Antibody mutations at a surface of Roseivirga excinuclease ABC subunit C

This site mixes acidic side chains with nonpolar and aromatic ones across strands, helices and loops, so a binder has to cover the greasy patches without leaving buried carboxylates short of hydrogen-bond partners. The target is excinuclease ABC subunit C from Roseivirga, possibly a single domain of it, and the binder is an antibody Fv.

Target sequence: MAYGGSVYILTNKNKTTLYTGVTSDLGARLRQHRNKAFPNSFTARYNLTVLVYMEHFSSIEEAIQREKAIKAKTRANKEKLIDSVNPNWDDLANEVLNW

Starting Fv: VH: EVQLLESGGGLVQPGGSLRLSCAASGFHLFVYIMSWVRQAPGKGLEWVSAIEEVQGKTYYADSVKGRFTISRDNSKNTLYLQMNSLRAEDTAVYYCAKSKLFDNVLAFWGQGTLVTVSS VL: DIQMTQSPSSLSASVGDRVTITCRASQSISSYLNWYQQKPGKAPKLLIYAASKLASGVPSRFSGSGSGTDFTLTISSLQPEDFATYYCQQDYSYPFTFGQGTKVEIK

Co-folded model of the target and the binder:
Amino acid sequence: MAYGGSVYILTNKNKTTLYTGVTSDLGARLRQHRNKAFPNSFTARYNLTVLVYMEHFSSIEEAIQREKAIKAKTRANKEKLIDSVNPNWDDLANEVLNW
Amino acid sequence: EVQLLESGGGLVQPGGSLRLSCAASGFHLFVYIMSWVRQAPGKGLEWVSAIEEVQGKTYYADSVKGRFTISRDNSKNTLYLQMNSLRAEDTAVYYCAKSKLFDNVLAFWGQGTLVTVSS
Amino acid sequence: DIQMTQSPSSLSASVGDRVTITCRASQSISSYLNWYQQKPGKAPKLLIYAASKLASGVPSRFSGSGSGTDFTLTISSLQPEDFATYYCQQDYSYPFTFGQGTKVEIK
Repeated sequence: MAYGGSVYILTNKNKTTLYTGVTSDLGARLRQHRNKAFPNSFTARYNLTVLVYMEHFSSIEEAIQREKAIKAKTRANKEKLIDSVNPNWDDLANEVLNW
Repeated sequence: EVQLLESGGGLVQPGGSLRLSCAASGFHLFVYIMSWVRQAPGKGLEWVSAIEEVQGKTYYADSVKGRFTISRDNSKNTLYLQMNSLRAEDTAVYYCAKSKLFDNVLAFWGQGTLVTVSS
Repeated sequence: DIQMTQSPSSLSASVGDRVTITCRASQSISSYLNWYQQKPGKAPKLLIYAASKLASGVPSRFSGSGSGTDFTLTISSLQPEDFATYYCQQDYSYPFTFGQGTKVEIK
């Protein structure tokens, strides 16, 4: 993958818990979440394996700023963001992991 | 399996309007740059319009700016091209095309829909 | 807008020939240059992206080179299925303009 970074939102199967993250390699980061590479992490403890939002930037600094903006949103506003682009809350992991 | 199916083409008079649709399956439209590209009979390819991933900023060729509007409905996973004030030179096969992930290149193309603008 | 000029407009070649098609941009586009193949009645198919990267499933006889303003598509040994029209396209900046095409015909 080229330079840059991705902001993403994970959820559990029941869509009750949201996690916002940023990474320079979304494919590798999703694989880590699914394999529970960090078993005591928030995402491992709550089984947050469903990718419901992603946004890529040409610089990691832009992605970090976007992550901060998304983290500052209320739960309701995060849901509106997800609904605006992924209204069915489909798992987007196949878009990324098939690279 | 990635599929793009254009529809809505047909015969229309100059000054008329037409809306093209591109139904996508096997992927989520909003993740990619989606584009319309046209080809007049016996002529080359001409890029027409694009909508960017996620936030959906739109861009147009000068030849169509102000007359054509690209949009998408993410709940139906469908891309649209609203064409107004049609002219004879808009006669073409219209393709929708999907980018690669995090890239501008038009990696996958539909089979196209023919628009004929004739009195 | 960035103008893309292909050369030649058409060529005739035999199976087994080495074929070279050039594309020139009116300003630097770095390596943001793509090549497409189109057969009659069919949609274009991506061959090369980022000037030199082979798209998935494309035979290795196709190669691309160049950066800046001058770009080349090479078919090292022309096959019967390669008779088609080839287009370059820049995706450096909007509008993502195409070259006028090069028709490769059987001699």

Every structure here, and every gain, loss or lack of change, is a computational estimate rather than a measurement. Residues are numbered sequentially along each chain, not by an antibody scheme. Each mutant is made from and compared with the parent, the best design up to that point.

1. Heavy-chain Y32R replaces a CDR-H1 tyrosine that lies against the helical target residue E95 and hydrogen-bonds to it. The predicted effect is strongly negative. No reliable binding geometry emerges, which suggests that an opposite charge alone cannot stand in for the fit of the phenol ring.

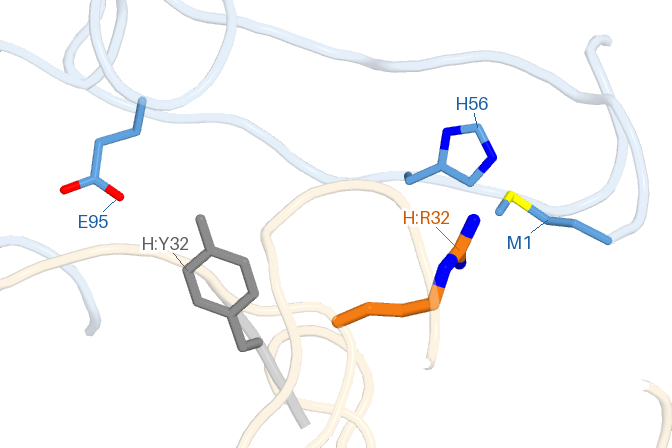
Heavy-chain Y32R, with the old side chain in gray, the new one in orange, and target M1, H56 and E95 in blue. In every panel, a dashed line is a polar contact in that particular model; only those that persist from model to model count as bonds in the text.

2. Heavy-chain V54P alters a CDR-H2 valine resting on the target strand residues Y53 and E55. The mutation is computed to be unfavorable. Proline touches the same residues, but heavy-chain V31 and Y32 lose their packing against target E95, and framework residue N74 loses its hydrogen bond to the target V85 backbone. Proline's constrained backbone may disturb how the neighboring loops sit.

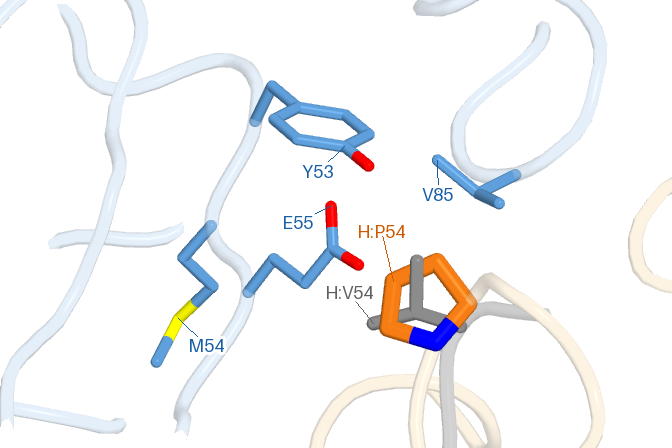
Heavy-chain V54P with target Y53, M54, E55 and V85.

3. Heavy-chain Y32I puts a branched hydrocarbon in place of the tyrosine bonded to target E95. This is predicted to be harmful. Isoleucine makes no lasting target contact, and although heavy-chain H28 gains packing against E95, heavy-chain V31 loses it. The position probably needs tyrosine's reach and hydroxyl.

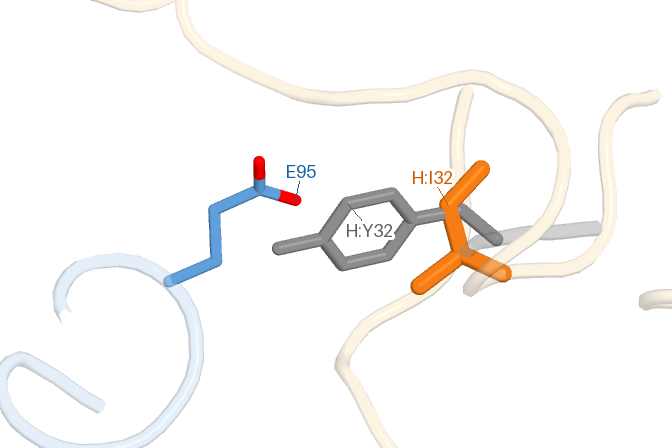
Heavy-chain Y32I with target E95.

4. Heavy-chain F30I changes the CDR-H1 phenylalanine that sits against target V85, N86 and L92. The mutant is computed to be highly unfavorable. It cannot be placed on the target with confidence, so its contacts are unknown, but a smaller, branched side chain plausibly fails to cover the patch as a flat ring does.

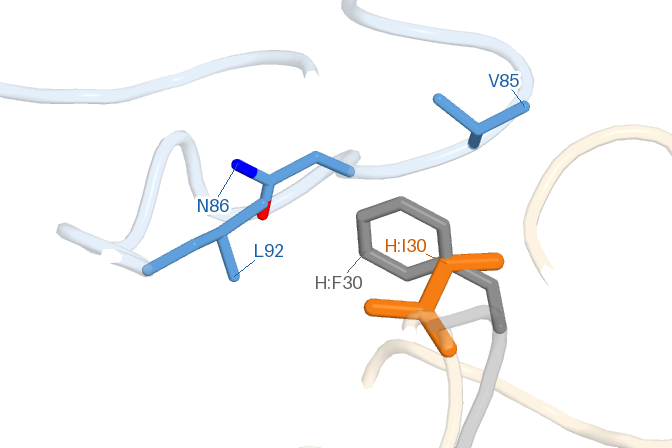
Heavy-chain F30I with target V85, N86 and L92.

5. Heavy-chain V54R introduces a long cation where valine meets target Y53 and E55. It is predicted to be very harmful, and the modelled complex is too uncertain to interpret. Despite the nearby glutamate, the site may have room only for a compact side chain.

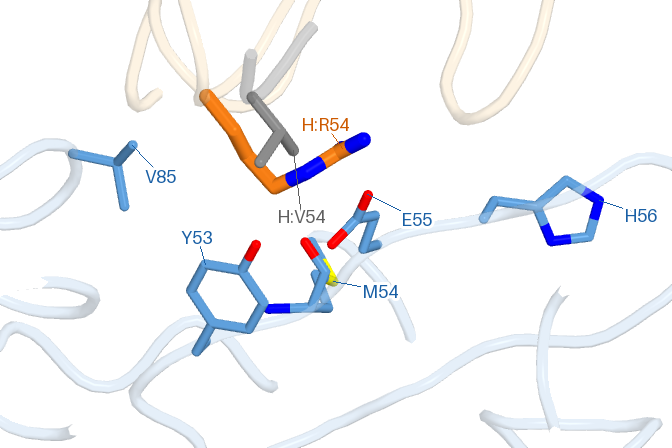
Heavy-chain V54R with target Y53, M54, E55 and H56.

6. Heavy-chain L101P replaces a CDR-H3 leucine in contact with target V96 and W99. The predicted effect is positive, and this mutant becomes the parent. Proline keeps only the contact with W99, but that tryptophan now also lies against heavy-chain V31 and Y32 and hydrogen-bonds to Y32. The shorter, stiffer residue may let CDR-H1 close around the indole, outweighing the lost contacts of heavy-chain V31 with target E95 and heavy-chain N74 with the target V85 backbone.

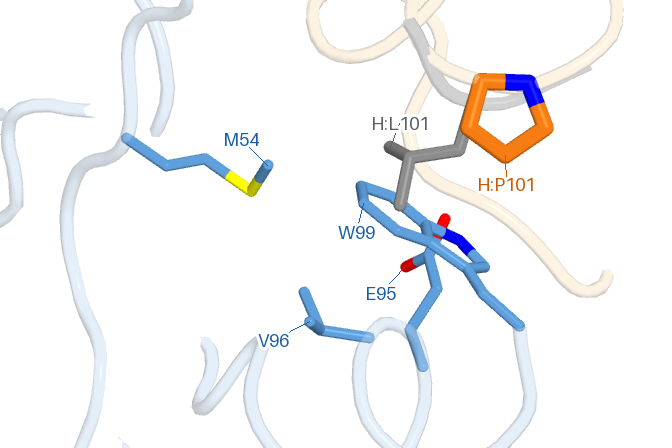
Heavy-chain L101P with target M54, E95, V96 and W99.

7. Heavy-chain F27V shrinks a CDR-H1 residue that only grazes target E95. The change is predicted to be harmless but brings no gain, so the parent stays. Valine makes fuller contact with E95, though a nonpolar touch on a glutamate seems to be worth little.

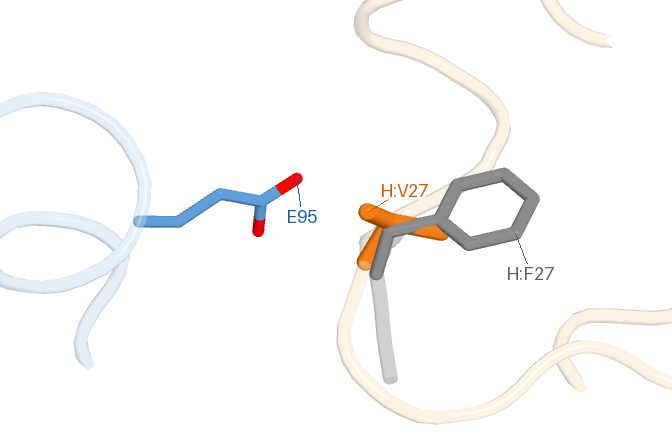
Heavy-chain F27V with target E95.

8. Heavy-chain H28Y exchanges a CDR-H1 histidine that hydrogen-bonds to target D90 and E95 and leans on D90 and L92. The exchange is computed to be unfavorable. Tyrosine preserves the packing and the bond from its own backbone to E95, but the side-chain hydrogen bonds disappear. The small imidazole likely places its nitrogens where a longer phenol cannot put its hydroxyl.

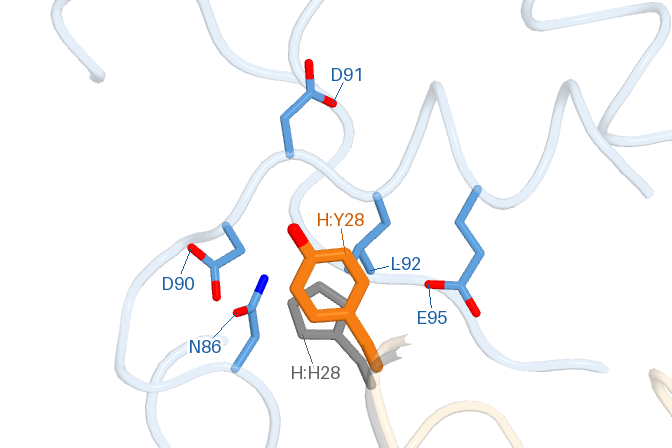
Heavy-chain H28Y with target D90, L92 and E95.

9. Heavy-chain V54P, now on the parent carrying L101P, again replaces the valine beside target Y53 and E55. The predicted effect is strongly negative. The local contacts survive, but the antibody shifts on the target: heavy-chain F102 reaches target L26 and V96, while heavy-chain V31 and Y32 let go of target W99. Losing the contacts that came with L101P may explain the larger penalty in this background.

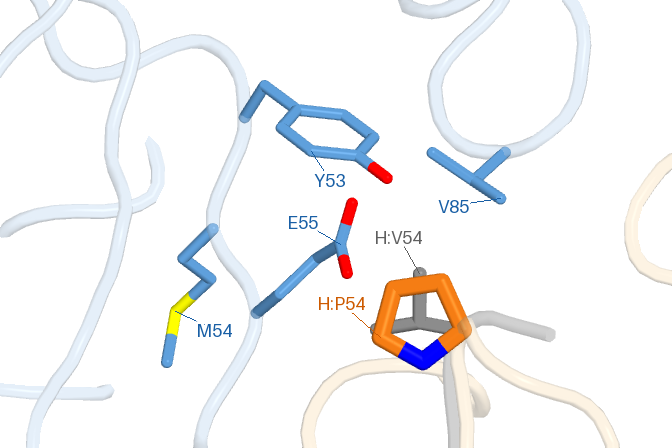
Heavy-chain V54P with target Y53, M54, E55 and V85.

10. Heavy-chain F30W enlarges the ring that covers target V85, N86 and L92. This is predicted to be helpful and is carried forward. Tryptophan retains those contacts and adds a hydrogen bond to the V85 backbone, while heavy-chain N74 moves its hydrogen bond from the backbone of target S84 to that of V85. Indole appears to suit the patch by combining a broad face with an NH donor.

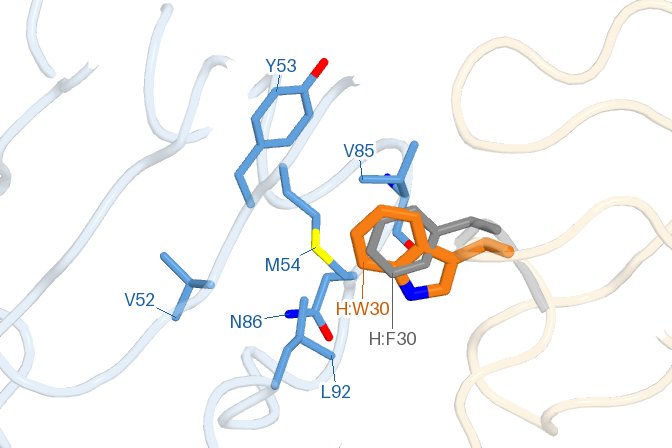
Heavy-chain F30W with target M54, V85, N86 and L92.

11. Heavy-chain N104K changes a CDR-H3 asparagine that touches target M1. The mutation is computed to be favorable and joins the parent. Lysine has no persistent partner on the target, so the contacts do not explain the gain.

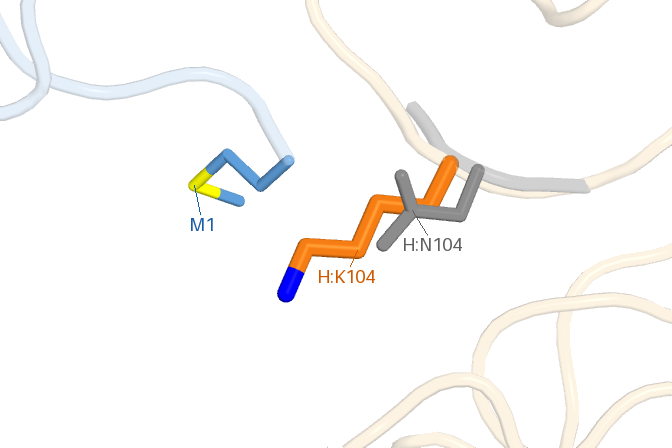
Heavy-chain N104K with target M1.

12. Heavy-chain F102D substitutes a carboxylate for the CDR-H3 ring that lies among target A2, H56 and W99 in this parent. The predicted effect is negative. Aspartate contacts target A2 and Y3 and forms a backbone-to-backbone hydrogen bond with M1, and the backbone of heavy-chain P101 bonds to Y3. These contacts at the target's N-terminus apparently do not repay the lost aromatic packing with H56 and W99.

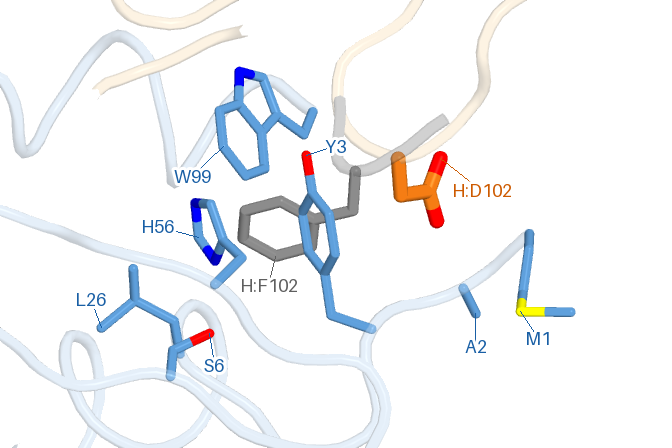
Heavy-chain F102D with target M1, A2, Y3, H56 and W99.

13. Heavy-chain Y32G removes a side chain that now packs and hydrogen-bonds with both target E95 and W99. The removal is predicted to be very harmful. Glycine holds no contact, heavy-chain V31 also loses target W99, and new packing of heavy-chain F27 and H28 against E95 does not compensate. Together with the arginine and isoleucine mutants, this points to a specific need for tyrosine, although none separates the ring's role from the hydroxyl's.

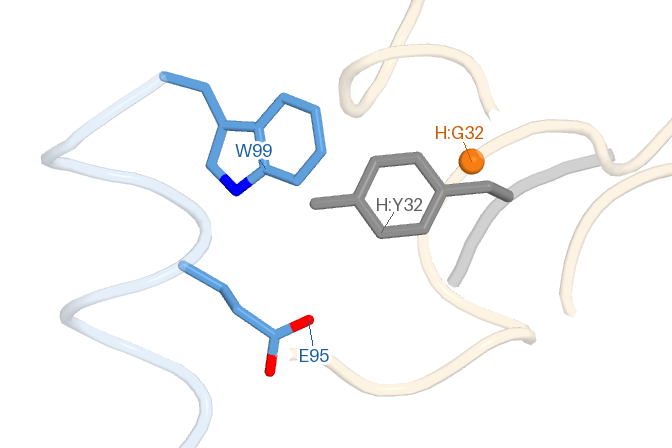
Heavy-chain Y32G with target E95 and W99.

14. Heavy-chain W30Y puts a phenol in place of the indole that covers target V85, N86 and L92 and bonds to the V85 backbone. It is computed to be unfavorable. Tyrosine bonds to the target M54 backbone instead and gives up N86, while heavy-chain Y32 loses its packing with target W99. Ring size and donor position probably matter more than simply having a hydrogen bond.

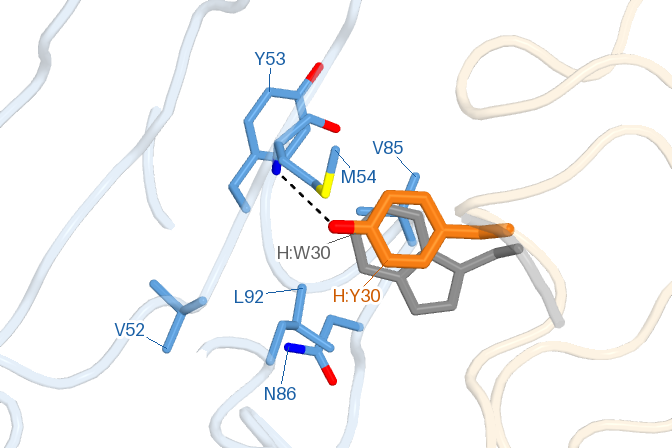
Heavy-chain W30Y with target M54, V85, N86 and L92.

15. Heavy-chain Q55Y replaces a CDR-H2 glutamine hydrogen-bonded to target E55. The predicted effect is neutral, and the parent keeps glutamine. Tyrosine maintains that bond, lies against E55 and also bonds to target R66. The added polar contact may only offset the cost of stripping water from these charged groups.

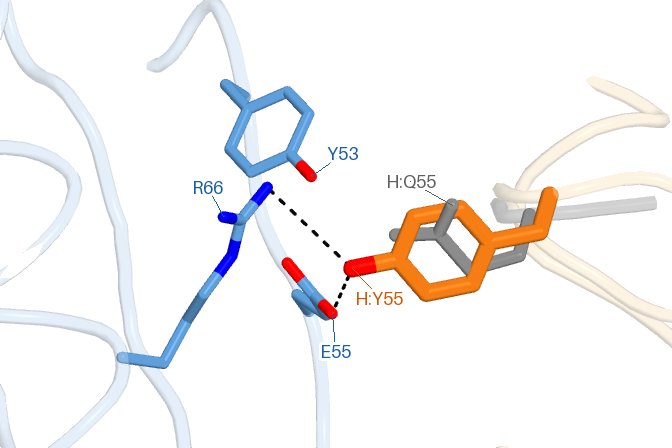
Heavy-chain Q55Y with target Y53, E55 and R66.

16. Light-chain K53I changes a CDR-L2 lysine that has no stable contact with the target. It is predicted to be harmless, without benefit, and is not kept. Isoleucine does not engage the target either, consistent with a position outside the interface.

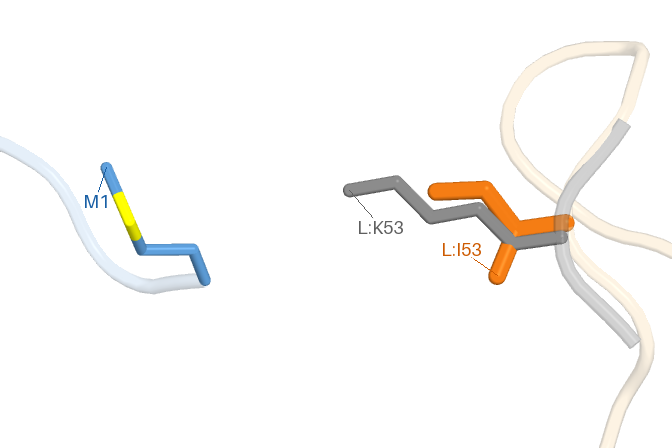
Light-chain K53I with target M1.

The best design carries heavy-chain F30W+L101P+N104K. It is computed to be far more favorable than the starting Fv, and its interface is predicted with confidence.

Final Fv: VH: EVQLLESGGGLVQPGGSLRLSCAASGFHLWVYIMSWVRQAPGKGLEWVSAIEEVQGKTYYADSVKGRFTISRDNSKNTLYLQMNSLRAEDTAVYYCAKSKPFDKVLAFWGQGTLVTVSS VL: DIQMTQSPSSLSASVGDRVTITCRASQSISSYLNWYQQKPGKAPKLLIYAASKLASGVPSRFSGSGSGTDFTLTISSLQPEDFATYYCQQDYSYPFTFGQGTKVEIK

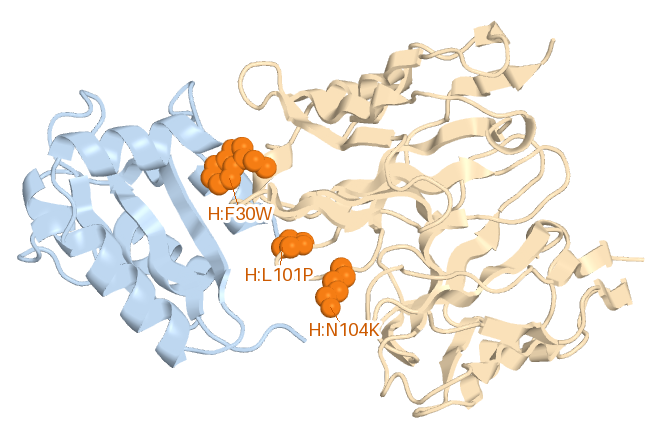
The whole final complex, with the target in pale blue, the binder in pale orange, and the side chains that differ from the start as orange spheres.

The predictions favor a binder that engages this target through the heavy chain, especially CDR-H1. There they prefer histidine at 28 to hydrogen-bond with target D90 and E95, tryptophan at 30 to cover target V85, N86 and L92 and bond to the V85 backbone, and tyrosine at 32 to engage target E95 and W99. Around target W99 they favor heavy-chain P101 and an aromatic F102, with V31 alongside. In CDR-H2, a compact valine suits position 54, while 55 accepts glutamine or tyrosine as a partner for target E55. Lysine is preferred to asparagine at heavy-chain 104, with no clear structural reason.

The predictions argue against arginine at heavy-chain 32 or 54 despite the neighboring glutamates, against proline at 54, and against giving up the rings at 30, 32 and 102. They also caution that extra contacts, like those gained at heavy-chain 27 and 55, need not improve a design.